# Fitting an antibody to a helical surface of a sigma-70 region 2 protein

How does an antibody grip a surface where oily, polar and charged side chains lie side by side? Covering the hydrophobic groups releases water, but any polar group buried along with them needs a new partner. That is the problem posed by this helical site on an RNA polymerase sigma-70 region 2 domain-containing protein from unclassified Nocardioides.

Here is the target: MSTVDASRGAKPDADLLLCLAETAPGPDRVRLERQVVRLHKMMARDIARCYVPLGVEQGRATRLALAALLRAVRTYDHSIRLDFERYATSLIQLELSRSLQSR

And here is our starting antibody Fv: VH: EVQLVESGGGLVQPGGSLRLSCAASGFSVSLFWMHWVRQAPGKGLEWVASISTKEDSISYADSVKGRFTISADTSKNTAYLQMNSLRAEDTAVYYCARSVMLIDNDDYSLIFDYWGQGTLVTVSS VL: DIQMTQSPSSLSASVGDRVTITCRASQSISDISLAWYQQKPGKAPKLLIYSTAILLSGVPSRFSGSRSGTDFTLTISSLQPEDFATYYCQQSRGPSSWTFGQGTKVELK

The two are predicted to dock like this:
Amino acid sequence: MSTVDASRGAKPDADLLLCLAETAPGPDRVRLERQVVRLHKMMARDIARCYVPLGVEQGRATRLALAALLRAVRTYDHSIRLDFERYATSLIQLELSRSLQSR
Amino acid sequence: EVQLVESGGGLVQPGGSLRLSCAASGFSVSLFWMHWVRQAPGKGLEWVASISTKEDSISYADSVKGRFTISADTSKNTAYLQMNSLRAEDTAVYYCARSVMLIDNDDYSLIFDYWGQGTLVTVSS
Amino acid sequence: DIQMTQSPSSLSASVGDRVTITCRASQSISDISLAWYQQKPGKAPKLLIYSTAILLSGVPSRFSGSRSGTDFTLTISSLQPEDFATYYCQQSRGPSSWTFGQGTKVELK
Repeated sequence: MSTVDASRGAKPDADLLLCLAETAPGPDRVRLERQVVRLHKMMARDIARCYVPLGVEQGRATRLALAALLRAVRTYDHSIRLDFERYATSLIQLELSRSLQSR
Repeated sequence: EVQLVESGGGLVQPGGSLRLSCAASGFSVSLFWMHWVRQAPGKGLEWVASISTKEDSISYADSVKGRFTISADTSKNTAYLQMNSLRAEDTAVYYCARSVMLIDNDDYSLIFDYWGQGTLVTVSS
Repeated sequence: DIQMTQSPSSLSASVGDRVTITCRASQSISDISLAWYQQKPGKAPKLLIYSTAILLSGVPSRFSGSRSGTDFTLTISSLQPEDFATYYCQQSRGPSSWTFGQGTKVELK
């Protein structure tokens, strides 16, 4: 995960980008939020893959994880003591957990 | 495929030290809780220690607090158990396990879905 | 810490028998906090059931889990030769203290 793409600087880049997005005009905010999603898509897929053996269909697991990642980007608040990756991981895990319990 | 391979077990005298390694493949240890669980000969399973580097969290069973240290090196995708001041009752097969987190309201649980095959630690004179 | 008391400690059964194993938690836990594992001699434990009643993919449907209050039950509806093993329940609620029951050995009669 992080060992493959050191050029991205995932943690500092996400916090900075979302800070900039908070004050940006609408189109710029959308663009910045999409960039944060792109930077974390592989993380979301890696987490989703771990729930497939528990019984979530792989395409659905990926779809739920990516939807939760988008929700994390839209709801992240810099006053939260968690960094973005920890926050996003929690939301992704919650959504995948709910999928398993509704079976 | 997810694999966990433990190593570092062996025979050690009381008061001695060993370091166990758990090399993981097929997933990143940085995203999940990692665990050590031991089983003395002919006995049941006993949880020993757990770590999440993502959440900066470490937990130990009371029986090993102050003597054992769990750690992870995410660049090597490996978890470790440093065992100091070993006692005869620490003799066991030590399993490494990964867990998947399930969340319900404000509760969470860790489901140990993959286990290594274990490494034997024998503490005797 | 939450204590898990498992009974019986061992049992003898024949192929085709219905087998019931009980695990009692010392306090109430949520459904997501209870898992069951199978362990054969010389092998690592293998997850069978999580969240009290949900079978892991690939686990035969003869296995089932249920609860009544703080009593959790693993049932094998018709015992097969490969089911002779030791079974453990686990309370897996965070943070800390992921406690196992002491195990139930299921032996051929």

H: and L: mark the antibody's heavy and light chains, each numbered sequentially, and residues without a prefix belong to the target. Every structure and every change in binding is a computational prediction, unconfirmed by measurement.

At the outset, CDR-H3 lies against C50, Y51, L54, Q93, L94 and S97. CDR-H2 forms salt bridges with E85 and R86, CDR-H1 meets M43 and C50, and the light chain reaches L54, L100 and Q101. We build each mutant on the best design so far, which we call the template.

## 1. H:M101T

With mutant H:M101T, predicted binding is preserved. In CDR-H3, the methionine rests against Q93 while its backbone hydrogen-bonds to Y51 and S97. The shorter threonine keeps the Q93 contact and the Y51 bond, but the S97 bond goes, and neighboring H:L102 also leaves S97. Those contacts seem dispensable here. The template is unchanged.

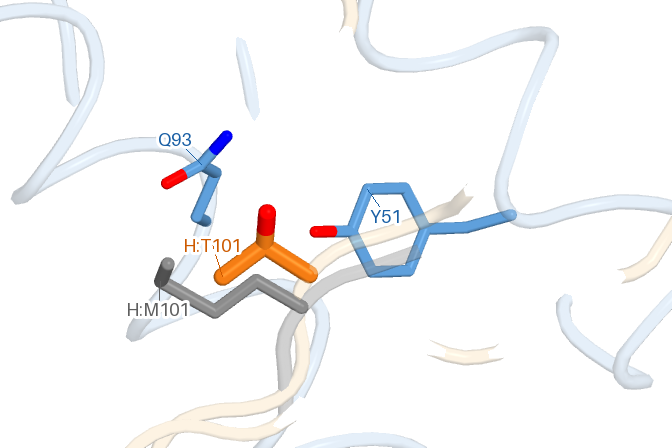
H:M101T near Y51 and Q93, with the old side chain in gray, the new one in orange and target residues in blue. Dashes in these pictures mark polar contacts in a single prediction; the description keeps to bonds found in a majority of the models.

## 2. H:F32Y and H:V100Y

Against the target, the H:F32Y and H:V100Y variant is predicted to perform worse than the template. H:F32, in CDR-H1, ordinarily leans on C50, and H:V100, in CDR-H3, on Y51 and L54. Neither tyrosine can be placed reliably. Extra bulk and hydroxyl groups may suit this hydrophobic patch poorly, though we cannot say which substitution is responsible. We keep neither.

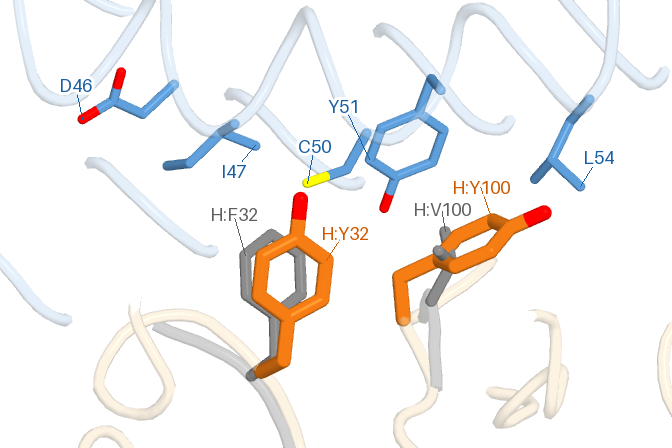
H:F32Y and H:V100Y, laid onto the earlier design's pose, near D46, I47, C50, Y51 and L54.

## 3. H:K54E and H:D56G

Our calculations indicate that H:K54E with H:D56G disfavors complex formation. In the template's CDR-H2, H:K54 pairs with E85 and contacts R86, including through a backbone hydrogen bond, while H:D56 forms a salt bridge with R86. The mutant gives up both charge pairings and may bring an acid close to E85. That is a plausible cost, but the new geometry is uncertain. The template stays.

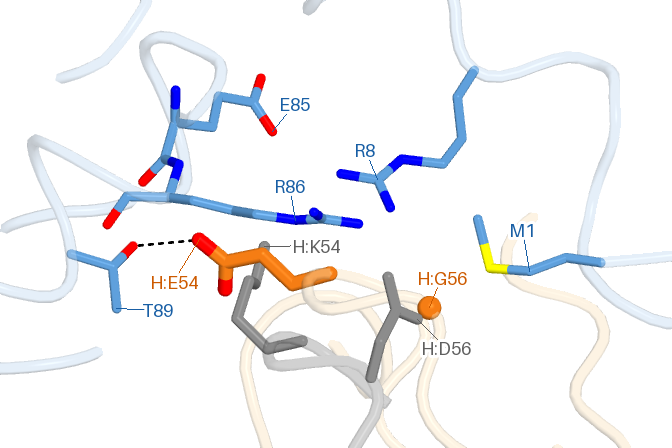
H:K54E and H:D56G with target residues M1, R8, E85, R86 and T89.

## 4. H:S30L and L:I54L

Mutant H:S30L with L:I54L leaves modelled binding about where it was. Position H:30, in CDR-H1, goes from no stable contact to grazing E85. Position L:54, in CDR-L2, goes from brushing L100 and R103 to no stable contact. Elsewhere, H:D104 meets Q101 and L:L56 meets P53, while H:L102 leaves S97. Both leucines apparently sit too far out to bury much surface, and we leave them behind.

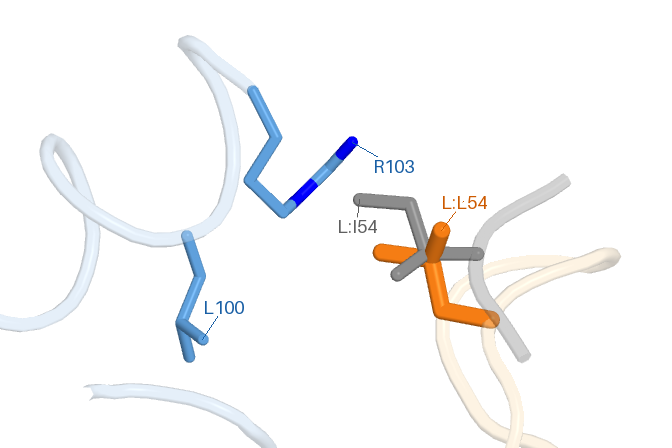
L:I54L beside target residues L100 and R103.

## 5. H:K54P

The H:K54P variant is computed to perform on par with the template. Proline cannot reproduce the lysine's salt bridge to E85, so that pairing may be worth less than it looks, as is common for salt bridges exposed to water. With no dependable placement for the proline, we cannot tell what compensates. The lysine is retained.

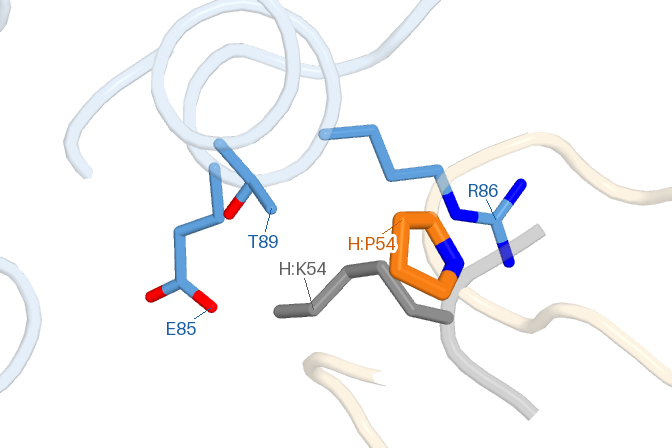
H:K54P near E85, R86 and T89.

## 6. H:L102I and L:L56Y

By our calculations, H:L102I with L:L56Y is roughly neutral toward complex formation. In CDR-H3, position H:102 trades S97 for L100. In CDR-L2, the tyrosine keeps the leucine's contact with L54 and adds P53. Meanwhile, H:V100 picks up C50 as H:R98 loses it. This looks like one hydrophobic arrangement exchanged for a comparable one, and the template stands.

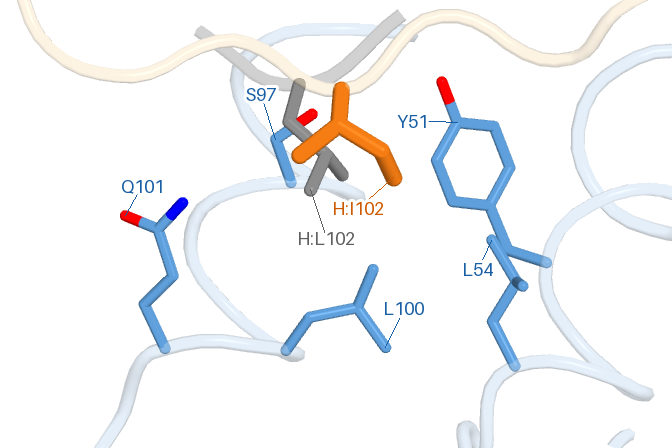
H:L102I among Y51, L54, S97, L100 and Q101.

## 7. H:M101T and L:S97P

With mutant H:M101T plus L:S97P, predicted binding is enhanced. The threonine keeps the backbone bond to Y51 but loses the methionine's contacts with Q93 and S97, and H:V100 gains C50. Position L:97, in CDR-L3, makes no lasting target contact as either serine or proline.

Recall that H:M101T alone was neutral, which points to the proline or to the combination. Proline might steady its loop, but the contacts do not explain the gain. Both substitutions enter the template.

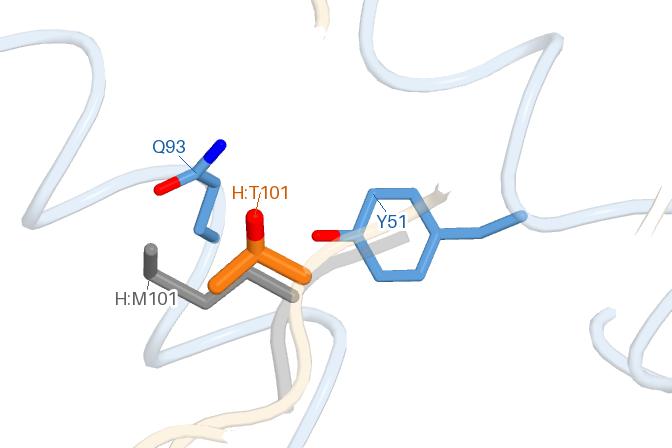
H:M101T with target residues Y51 and Q93.

## 8. L:I54K

Against the target, the L:I54K variant is predicted to outperform the template. Where isoleucine only skims L100, lysine hydrogen-bonds to its backbone. A long side chain ending in a donor suits an accessible carbonyl, something neither isoleucine nor leucine can offer.

The surroundings shift too. L:S57 forms a backbone-to-backbone bond with P53, H:T101 regains Q93, H:L102 moves from S97 to Y51, and H:V100 releases L54. The benefit may come from both the new bond and this resettling. We carry the lysine forward.

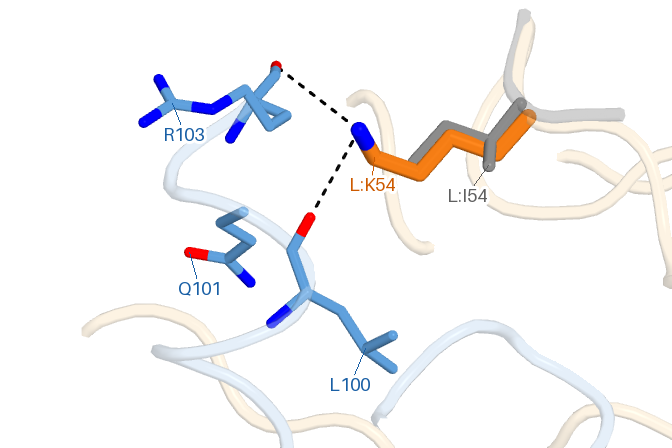
L:I54K near L100, Q101 and R103.

## 9. H:V100D

Our calculations indicate that H:V100D strongly disfavors complex formation. The valine sits against the ring of Y51, whereas the aspartate has no well-defined position. A carboxylate in this nonpolar spot would probably have to shed water without finding a countercharge. We keep the valine.

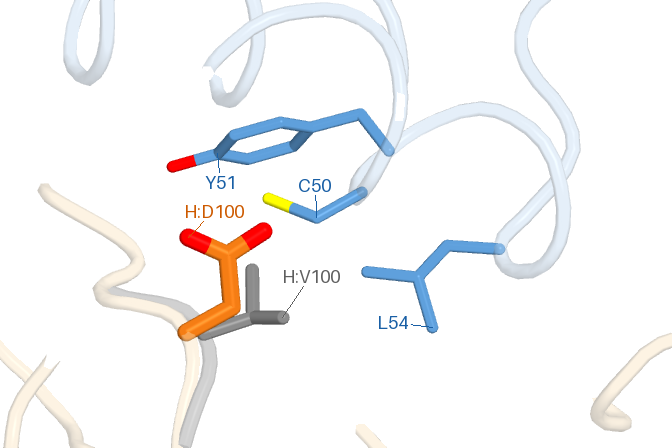
H:V100D, overlaid on the earlier design's pose, with C50, Y51 and L54.

## 10. H:T101I

With mutant H:T101I, expected binding is diminished. Isoleucine preserves both the backbone bond to Y51 and the contact with Q93, but H:L102 comes away from Y51. Size alone is a poor explanation, since methionine matched threonine earlier. Perhaps the bulkier branched shape nudges the loop. Threonine stays.

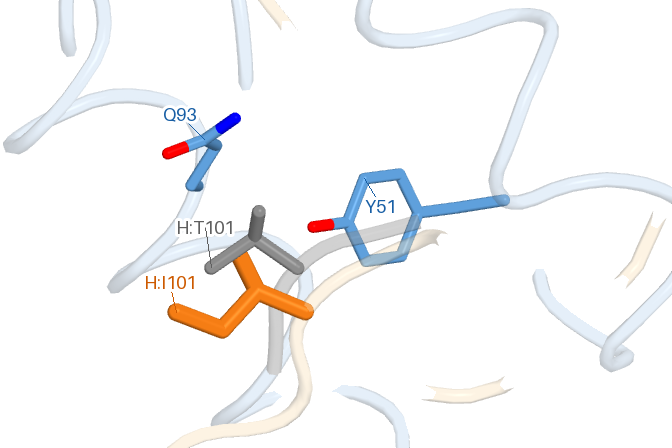
H:T101I beside Y51 and Q93.

## 11. H:K54L

The H:K54L variant is modelled as performing better than the template. Leucine gives up the salt bridge to E85 and the backbone bond to R86, yet still lies against both residues and adds T89. Its neighbor H:E55 now settles against R86.

Why put leucine among charges? Glutamate and arginine have hydrocarbon stems, and threonine has a methyl group. Leucine can plausibly cover these without the cost of dehydrating a charge. That also fits proline's neutral result, and leucine joins the template.

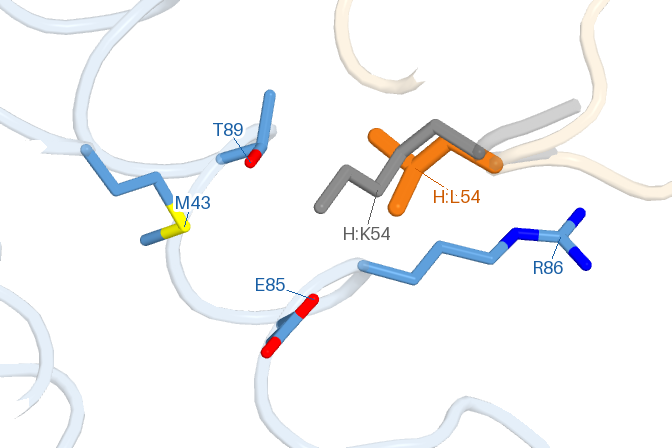
H:K54L with M43, E85, R86 and T89.

## 12. H:T101S and L:Y50V

In our calculations, H:T101S with L:Y50V disfavors complex formation. Serine keeps the backbone bond to Y51 but loses Q93. At framework position L:50, valine still touches L54 but lacks the hydroxyl with which tyrosine bonds to that residue's backbone. New contacts from H:D104 to Q101 and L:K54 to L100 apparently fail to compensate. Either substitution could be responsible, and neither is kept.

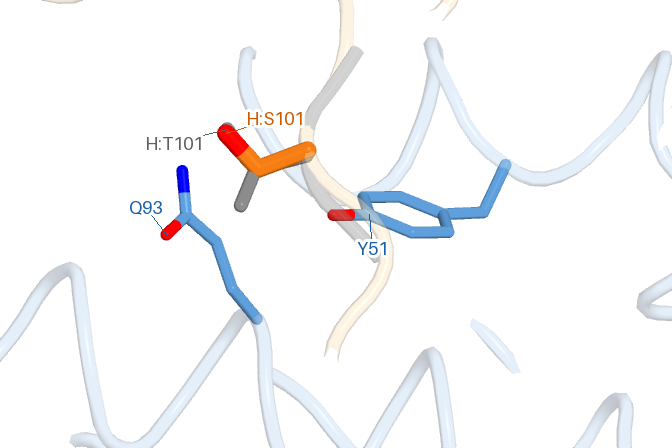
H:T101S near Y51 and Q93.

## 13. H:D113E and L:K54R

Mutant H:D113E with L:K54R preserves predicted binding. The CDR-H3 acid stays peripheral, grazing P53 and L54 instead of C50. Arginine maintains the bond to the L100 backbone, though its charge lies close to the similarly positive R103. Elsewhere, H:G26 gains a backbone bond to R49 and L:S57 gains a bond to the P53 backbone, while H:E55 leaves R86. Gains and losses may cancel, and we retain the template.

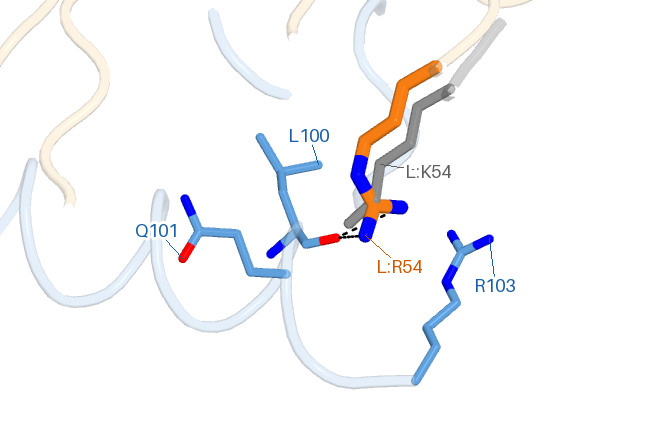
L:K54R with L100, Q101 and R103.

## 14. H:L54D

Against the target, the H:L54D variant is predicted to perform far worse than the template. Aspartate touches R86 and makes a backbone bond to it, but the leucine's contacts with E85 and T89 disappear, as does the contact between H:E55 and R86. Lost hydrophobic cover and repulsion from E85 are likely causes, consistent with the earlier mutant carrying glutamate here. Leucine remains.

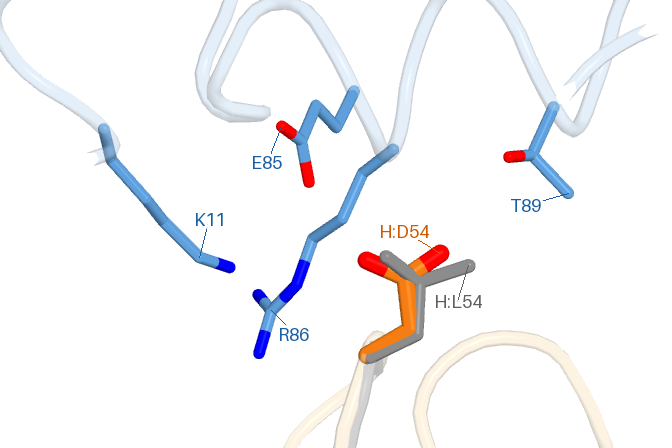
H:L54D with target residues K11, E85, R86 and T89.

## 15. H:L102E and L:L56M

Our calculations indicate that H:L102E with L:L56M strongly disfavors complex formation. Position H:102 leaves Y51 for L100, while methionine keeps the leucine's contacts with P53 and L54. H:R98 gains C50, H:I111 gains L54 and L:Y50 bonds to R103, but H:E55 loses R86.

Isoleucine at H:102 also met L100, in a mutant that held level, so the charge is our main suspect, although this pair does not isolate it. Neither substitution is adopted.

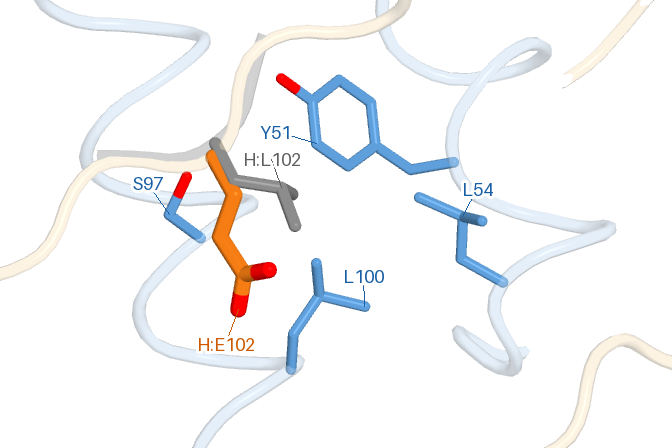
H:L102E among Y51, L54, S97 and L100.

## What this target wants

The best design carries H:K54L, H:M101T, L:I54K and L:S97P. It is predicted to bind far better than the start, and its interface is modelled with confidence.

Here is its sequence: VH: EVQLVESGGGLVQPGGSLRLSCAASGFSVSLFWMHWVRQAPGKGLEWVASISTLEDSISYADSVKGRFTISADTSKNTAYLQMNSLRAEDTAVYYCARSVTLIDNDDYSLIFDYWGQGTLVTVSS VL: DIQMTQSPSSLSASVGDRVTITCRASQSISDISLAWYQQKPGKAPKLLIYSTAKLLSGVPSRFSGSRSGTDFTLTISSLQPEDFATYYCQQSRGPSPWTFGQGTKVELK

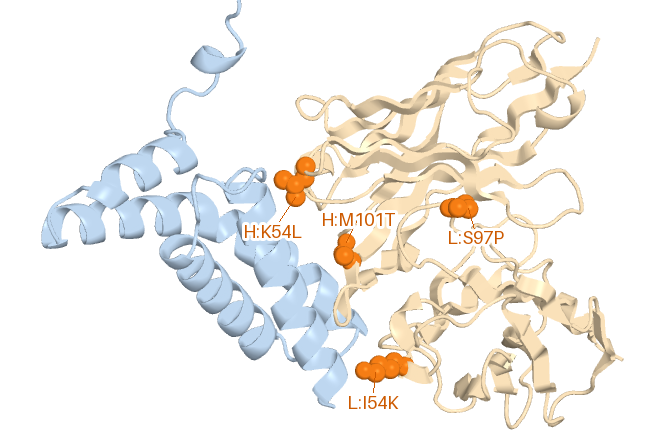
The whole final complex, with the target in pale blue, the antibody in pale orange and side chains that differ from the start as orange spheres.

The predictions favor a hydrophobic center, with H:V100 on C50 and Y51, H:L102 on Y51, and H:I103 on Q93 and L94. H:L31 and H:F32 extend it over M43 and C50, and L:L56 covers P53 and L54. Even beside the charged E85 and R86, they prefer leucine at H:54, reaching to T89.

Hydrogen bonds involving backbone atoms hold this arrangement together. They join H:T101 to Y51, H:I103 to S97 and Q101, H:E55 to R86, and L:S57 to P53. The models favor threonine over isoleucine at H:101, and a long donor such as lysine at L:54 for the L100 backbone. They also support keeping tyrosine at L:50 for the L54 backbone, and proline at L:97 alongside H:T101.

What they argue against is aspartate at H:54 or H:100, probably any acid at those positions or at H:102, and paired tyrosines at H:32 and H:100. On this surface, the predictions favor covering the nonpolar atoms, including the stems of charged residues, and pointing donors at the available backbone carbonyls.